Target, a glutaredoxin domain-containing protein from Bacillaceae: MSTSIIVYTQQSCSHCHRQMEWMNKKHIPFEERDISNEDCRNEFLDLEGKGTPLTLLKSKNTNEIITGFNEKMLAKRLLLD

Starting antibody Fv: VH: EVQLVESGGALVQPGRSLRLSCAASGFDFKFENMHWVRQAPGKGLEWVSGINYNGTTIGYADSVKGRFTISRDNAKNSLYLQVNSLRAEDTALYYCVKFKDPFAFFDEEYQDYAYWGQGTLVTVSS VL: DIVMTQFPLSLPVTPGEPASISCRSSQSLLNKFGRNTLDWYLQKPGQSPQLLIYLVSNRASGVPDRFSGSGSGTDFTLKISRVEAEDVGVYYCMQSLNPPTFGQGTRLEIK

Here is the predicted structure of the unmutated complex.
């Protein structure tokens, strides 16, 4: 059962670019959703997002949200499991 | 420790050009949006120009548009401002600035800060 | 561009007394995420500006709790509950929607 990964971002967000570079280096596939787009922004607000990056881990029955570029948390959830 | 060190300011005649430089250290410059802000002697702060992390979005104040060119070299951790056709009203201390990202998530492990250099003085006088 | 207007421009204060500085924008600073992008800076004599308050009311690291910010939309206030000698300098509000613009500055002086 695969987990899909969505990263909500902004072009002005330096931590977003840091996270995406880290994920690319670790070969972690993800979908970027730029919240300048209205639909992506509505999704972000529905998740009660207050800043970027915001990472959504979607599995069949559960969603997990990681706020900010928390490298330790991301590594634990994405590389050790 | 974060440092922003500006250079290239000088006393010049009207109509001349200068190249201002800013050397950055102590943070990941290539991920940061950067700005120039100037302050005329005894006056307030005026935003001059900004450039995003990869150089694809650039802005200028109307007072300098067409005369000033901002650029960056991420390999050298450097920000530049080419200031052409200088006028007396361009006399100012020019700051290299990273503003706090207004959209950065508040994270206890990683804090986003604002940084200002000490400035480089441009004096335009006949 | 968004015009930022500060008042007063000069603020003499007796040490130990409160101070209040107002900042008004020519249009709402509320962005699409429901945040007002208004910051306060202090420039002490002979120094570069330093960030005091970001996003209206959040104190930057190391800023004493006697500084507080409030407001929304177009009207914003910086308050100092008890002014100390080290608070002397010029206070600027800044908006960062696009392009960034500063207020004219408020010079705080000791009477």
């Amino acid at each position: 059962m695969s987990t899909s990964i969505i990263v909500y971002t902004q072009q002005s967000c330096s931590h977003c670019h840091r996270q995406m570079e880290w994920m690319n280096k670790k070969h972690i596939p993800f979908e970027e959703r730029d919240i300048s787009n209205e639909d992506c922004r509505n999704e972000f607000l529905d998740l009660e997002g207050k800043g970027t990056p915001l990472t959504l881990l979607k599995s069949k029955n559960t969603n997990e949200i990681i706020t900010g570029f928390n490298e330790k948390m991301l590594a634990k959830r994405l590389l050790l499991d | 420790e974060v440092q922003l060190v500006e250079s290239g300011g000088a006393l010049v005649q009207p109509g001349r050009s200068l190249r201002l430089s800013c050397a950055a250290s102590g943070f990941d410059f290539k991920f940061e949006n950067m700005h120039w802000v100037r302050q005329a002697p005894g006056k307030g702060l005026e935003w001059v120009s900004g450039i995003n992390y990869n150089g694809t979005t650039i802005g200028y104040a109307d007072s300098v548009k067409g005369r000033f060119t901002i650029s960056r070299d991420n390999a050298k951790n450097s920000l530049y401002l080419q200031v052409n056709s200088l006028r007396a009203e361009d006399t100012a201390l020019y700051y290299c600035v990273k503003f706090k990202d207004p959209f950065a998530f508040f994270d206890e492990e990683y804090q986003d800060y604002a940084y200002w250099g000490q400035g480089t003085l441009v004096t335009v006088s006949s | 561009d968004i015009v930022m207007t500060q008042f007063p421009l000069s603020l003499p204060v007796t040490p130990g007394e409160p101070a209040s500085i107002s900042c008004r924008s020519s249009q709402s600073l509320l962005n699409k995420f429901g945040r007002n992008t208004l910051d306060w800076y202090l420039q002490k004599p002979g120094q570069s500006p330093q960030l005091l308050i970001y996003l209206v009311s959040n104190r930057a690291s190391g800023v004493p709790d006697r500084f507080s910010g409030s407001g929304s939309g177009t009207d914003f206030t910086l308050k100092i509950s008890r002014v100390e000698a080290e608070d002397v300098g010029v206070y600027y509000c800044m908006q960062s929607l696009n392009p960034p613009t500063f207020g004219q500055g408020t010079r705080l002086e000791i009477k």

The site spanned the target's Q10–E21 stretch, its G49–L54 and T67–K72 segments, and a patch around I35 and R41. Antibody residues are labelled VH or VL and numbered sequentially along each chain. Nothing was measured: every structure and outcome here was computed.

## Variant 1: VL F33H

VL F33, in CDR-L1, rested against target Q10, I35 and R41. The complex with F33H was predicted to be looser than with the working design, at this point the starting antibody. The model could not place it reliably. Histidine is smaller and more polar, and probably covered I35 less well.

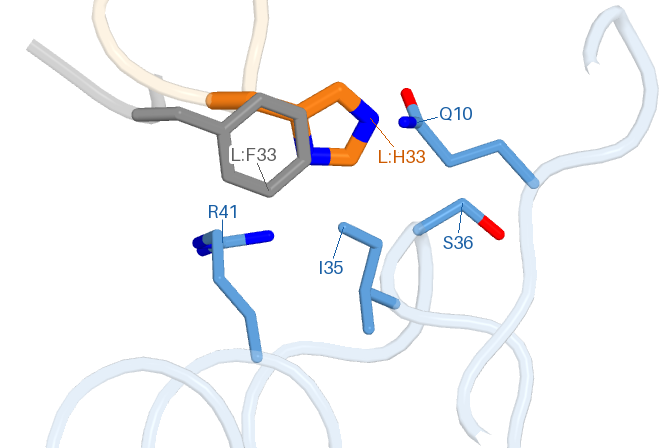
VL F33H near target Q10, I35 and R41, with the old side chain gray, the new one orange and target residues blue. Only one of the repeated predictions is pictured each time, with dashes for its possible hydrogen bonds; some don't hold up in repeat predictions, and the text doesn't count them.

## Variant 2: VH D28H

VH D28, in CDR-H1, formed a salt bridge with target R18. Under D28H, the modelled interface became weaker. No dependable pose emerged, but losing the negative charge opposite the arginine was a plausible cause.

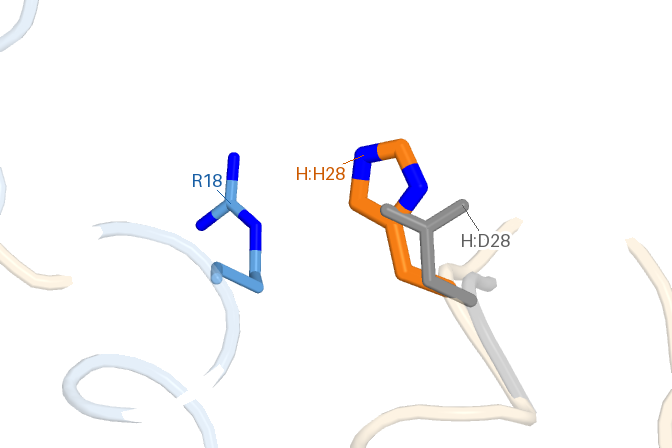
VH D28H beside target R18.

## Variant 3: VH F31A

VH F31, also in CDR-H1, lay across target H17, R18 and E21. With F31A, binding was expected to be poorer. The pose was uncertain, though a methyl group could hardly replace the ring's coverage of this helix face.

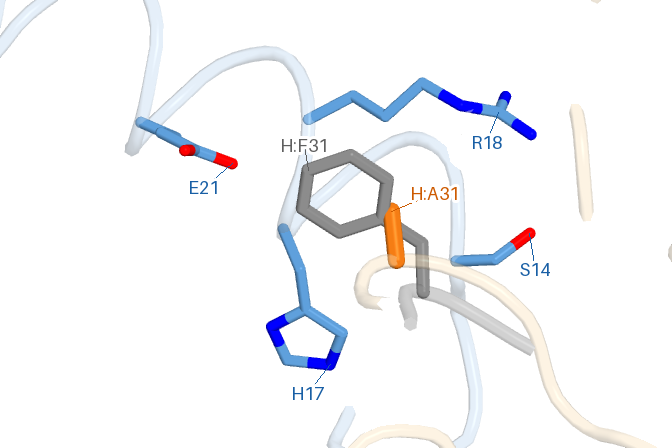
VH F31A near target H17, R18 and E21.

## Variant 4: VH Y53R

VH Y53, in CDR-H2, leaned on target H17. Versus the working design, Y53R was predicted to bind worse, and its placement was unresolved. A long, positively charged side chain may have suited the helix bearing H17 and R18 badly.

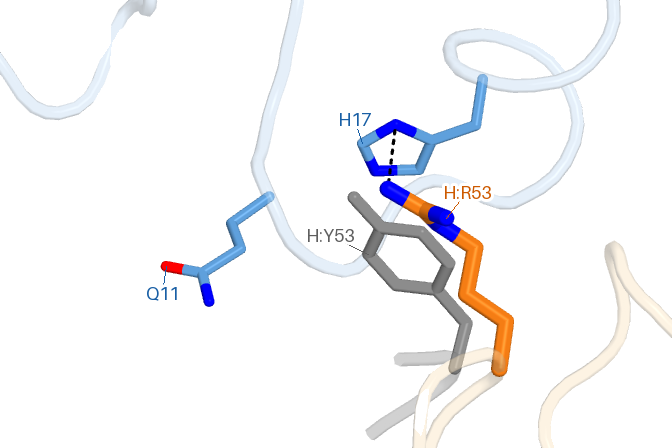
VH Y53R near target Q11 and H17.

## Variant 5: VH D101Y

VH D101, in CDR-H3, only grazed target S12, C13 and S14. The computed verdict on D101Y was detrimental. With no trustworthy pose, the cause remained open: the ring may have crowded the site, or the aspartate may have supported its own loop.

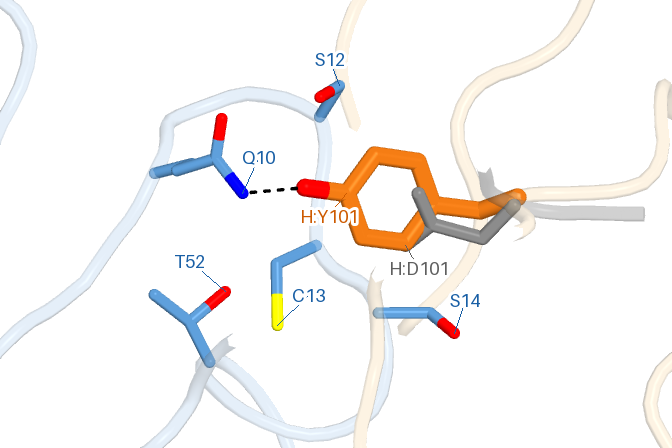
VH D101Y near target S12, C13 and S14.

## Variant 6: VH T57S

VH T57, in CDR-H2, brushed target Q11. T57S yielded a binder predicted to be roughly equivalent to the working design, and was not kept. Serine made no lasting target contact, while elsewhere VH E109 settled against target K72. The threonine's methyl group apparently contributed little.

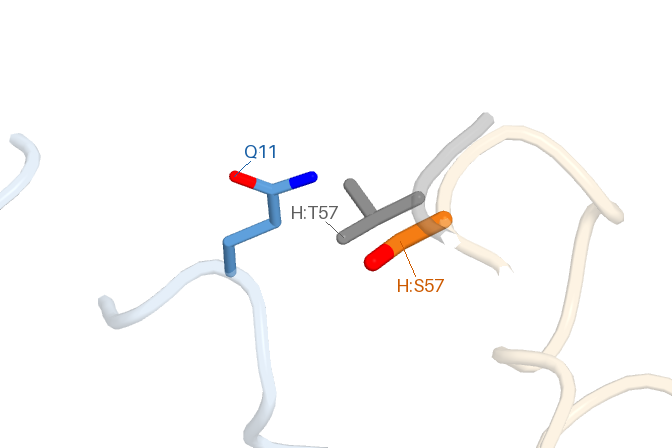
VH T57S beside target Q11.

## Variant 7: VH D101L

D101L put leucine in place of the aspartate that skimmed target S12–S14. This complex was predicted to be less tight than the working design's, and again the geometry was unclear. Leucine and tyrosine both added bulk and removed charge, suggesting that a small polar or acidic residue suited this spot.

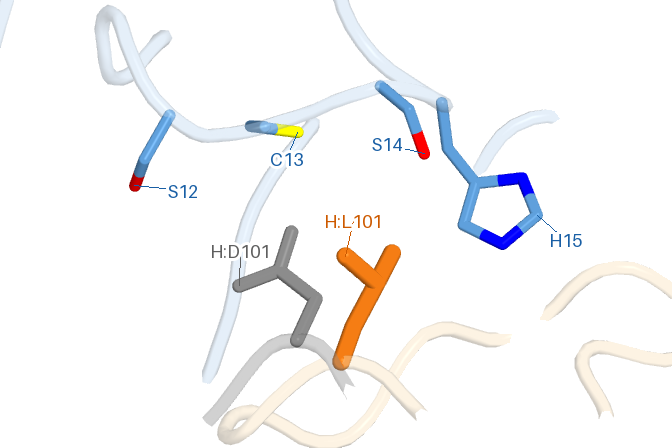
VH D101L near target S12, C13, S14 and H15.

## Variant 8: VH Y53Q

Y53Q replaced the ring against target H17 with a neutral amide. The modelled interface became neither stronger nor weaker, and the working design retained tyrosine. Glutamine stayed against H17 and hydrogen-bonded to it. Elsewhere, VH D112 met target H15, and VL K32 stopped resting on target R41. The ring thus seemed dispensable, pointing to charge or length as arginine's problem.

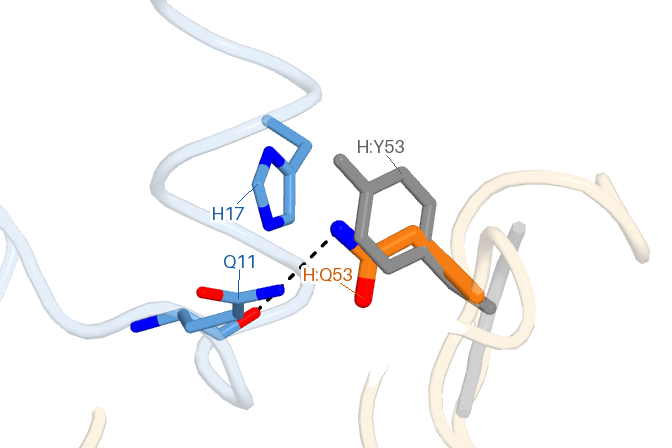
VH Y53Q near target Q11 and H17.

## Variant 9: VH D28W

D28W exchanged the salt-bridge partner of target R18 for a large aromatic residue. Binding was expected to be poorer, and the model settled on no clear arrangement. Tryptophan can stack on arginine, but the results for both rings suggested that the negative charge mattered more.

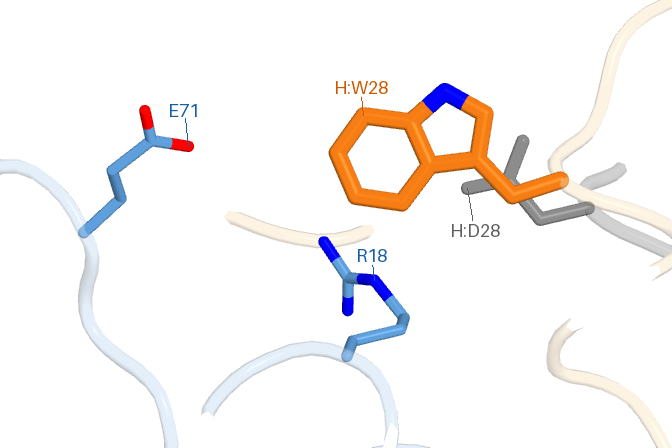
VH D28W near target R18 and E71.

## Variant 10: VH F105Y

VH F105, in CDR-H3, nestled against target K50, G51, T67 and G68, with a main-chain hydrogen bond to T52. Versus the working design, F105Y was predicted to bind better, and it was carried forward. Tyrosine hydrogen-bonded to the target backbone at K50 and G51 and lay against K50–L54 and T67, although this pose lacked the T52 bond and G68 contact. The hydroxyl probably helped by satisfying exposed backbone groups while the ring continued to cover the surface.

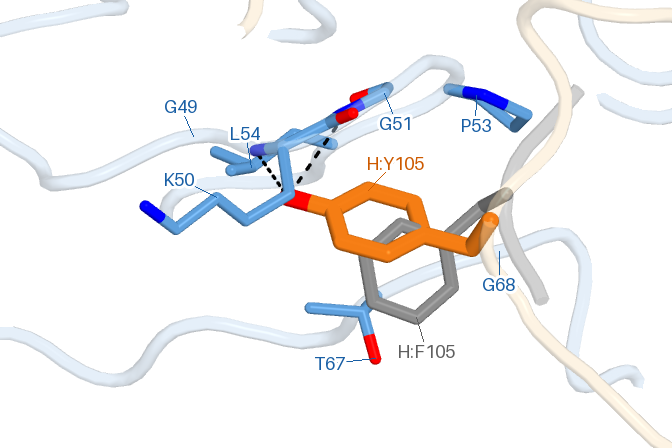
VH F105Y among target K50, G51, P53, L54, T67 and G68.

## Variant 11: VH D107N

VH D107, in CDR-H3, had no persistent contact with the target. D107N was computed to be beneficial and joined the working design. Asparagine rested on target H15 and hydrogen-bonded to the backbone of target F69. VH F31 also reached target S14, and VH Y110 gained a hydrogen bond involving backbone with target H15. An amide can donate hydrogen bonds and sheds water more easily than a carboxylate, which may have let it settle in.

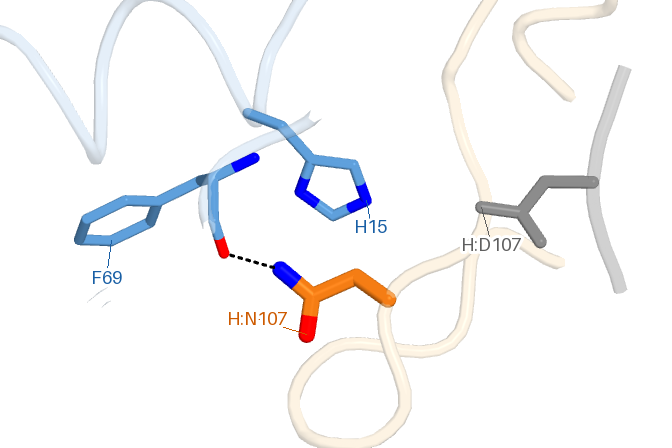
VH D107N near target H15 and F69, with the old binder overlaid on the new pose.

## Variant 12: VH Y105E

In the working design, VH Y105 covered target K50–T52, T67 and G68, hydrogen-bonding to the backbone of K50 and G51 and, main chain to main chain, to T52. Y105E yielded a far looser binder in the prediction, with no reliable pose. Despite nearby K50, glutamate probably brought charge to a surface that favored an aromatic ring.

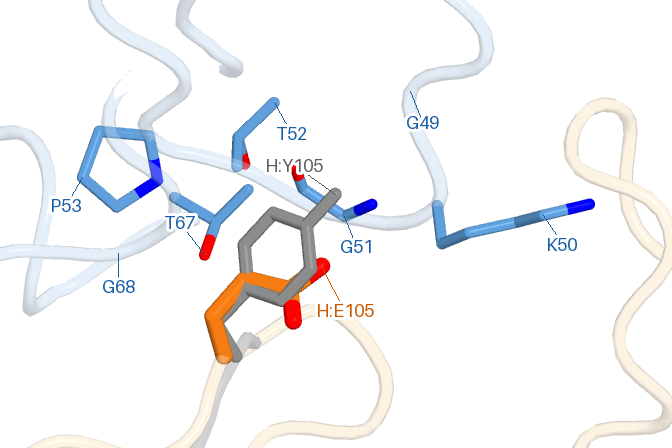
VH Y105E near target K50, G51, T52, T67 and G68.

## Variant 13: VH A104M

VH A104, in CDR-H3, made only glancing contact with target H15 and T52. The A104M complex was predicted to be far tighter, and the swap was kept. Methionine fitted against target C13, S14 and H15. VH D28 also came to lie against target R18, while VH E32 lost a salt bridge to that arginine. The flexible, nonpolar side chain likely filled space that alanine had left empty.

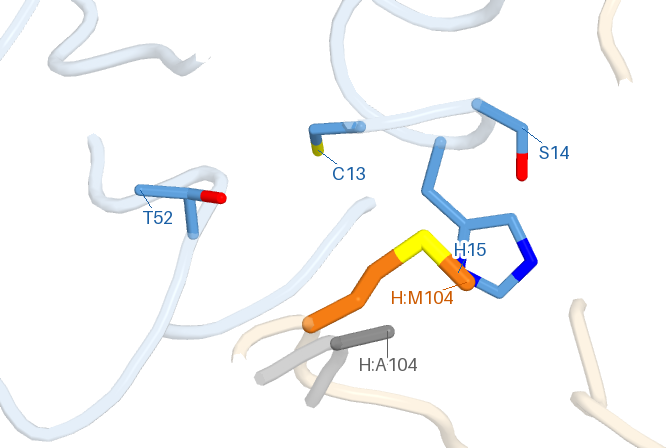
VH A104M near target C13, S14, H15 and T52.

## Variant 14: VH Y110F

VH Y110, in CDR-H3, sat against target H15, R18 and F69 and hydrogen-bonded to E71. Under Y110F, the modelled interface became much weaker. Phenylalanine kept the ring contacts and showed a hydrogen bond involving backbone with H15, but the bond to E71 disappeared. That implicated the hydroxyl as an important anchor.

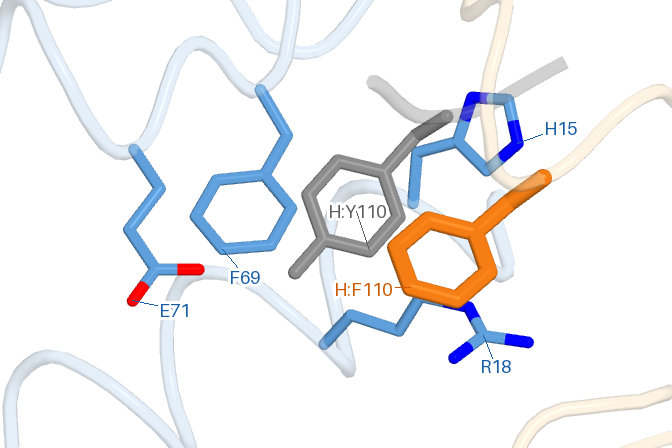
VH Y110F among target H15, R18, F69 and E71.

## Variant 15: VH E109D

VH E109, in CDR-H3, lay along target E71 and K72 and hydrogen-bonded to their backbone. With E109D, binding was expected to be poorer. Aspartate held no stable target contact. It carried the same charge but was a methylene shorter, so it probably could not reach.

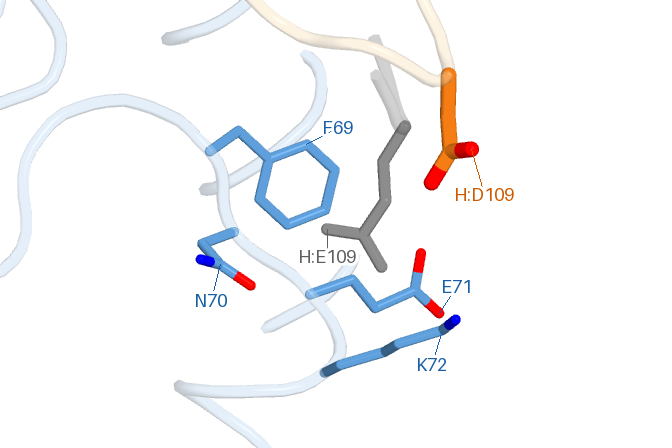
VH E109D near target F69, N70, E71 and K72.

## The final design

The best design was variant 13, combining VH A104M, F105Y and D107N. It was predicted to bind far better than the starting antibody, with a confidently modelled interface.

Final sequences: VH: EVQLVESGGALVQPGRSLRLSCAASGFDFKFENMHWVRQAPGKGLEWVSGINYNGTTIGYADSVKGRFTISRDNAKNSLYLQVNSLRAEDTALYYCVKFKDPFMYFNEEYQDYAYWGQGTLVTVSS VL: DIVMTQFPLSLPVTPGEPASISCRSSQSLLNKFGRNTLDWYLQKPGQSPQLLIYLVSNRASGVPDRFSGSGSGTDFTLKISRVEAEDVGVYYCMQSLNPPTFGQGTRLEIK

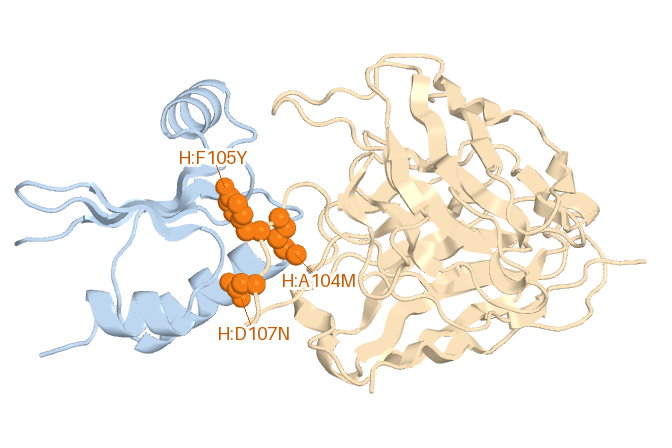
The whole final complex, with the target pale blue, the binder pale orange and side chains that differ from the start as orange spheres.

## What this target wants

The predictions favored a CDR-H3 that combined close fit with hydrogen bonds, many to target backbone. That meant methionine at VH 104 against target C13–H15, tyrosine at VH 105 along the target K50–T52 loop, and neutral asparagine at VH 107 by target F69. It also meant glutamate's reach at VH 109 toward target E71 and K72, and tyrosine's hydroxyl at VH 110 for target E71.

Around this core, they favored an acid at VH 28 opposite target R18, and phenylalanines at VH 31 on the target's H17–E21 helix face and at VL 33 by target I35. VH 53 tolerated glutamine and VH 57 serine, without predicted gain.

The swaps to avoid were those placing bulky, uncharged residues at VH 101, rings at VH 28, arginine at VH 53 or glutamate at VH 105, and those shrinking VH 31 or VL 33. Even conservative trims at VH 109 and 110 cost predicted affinity.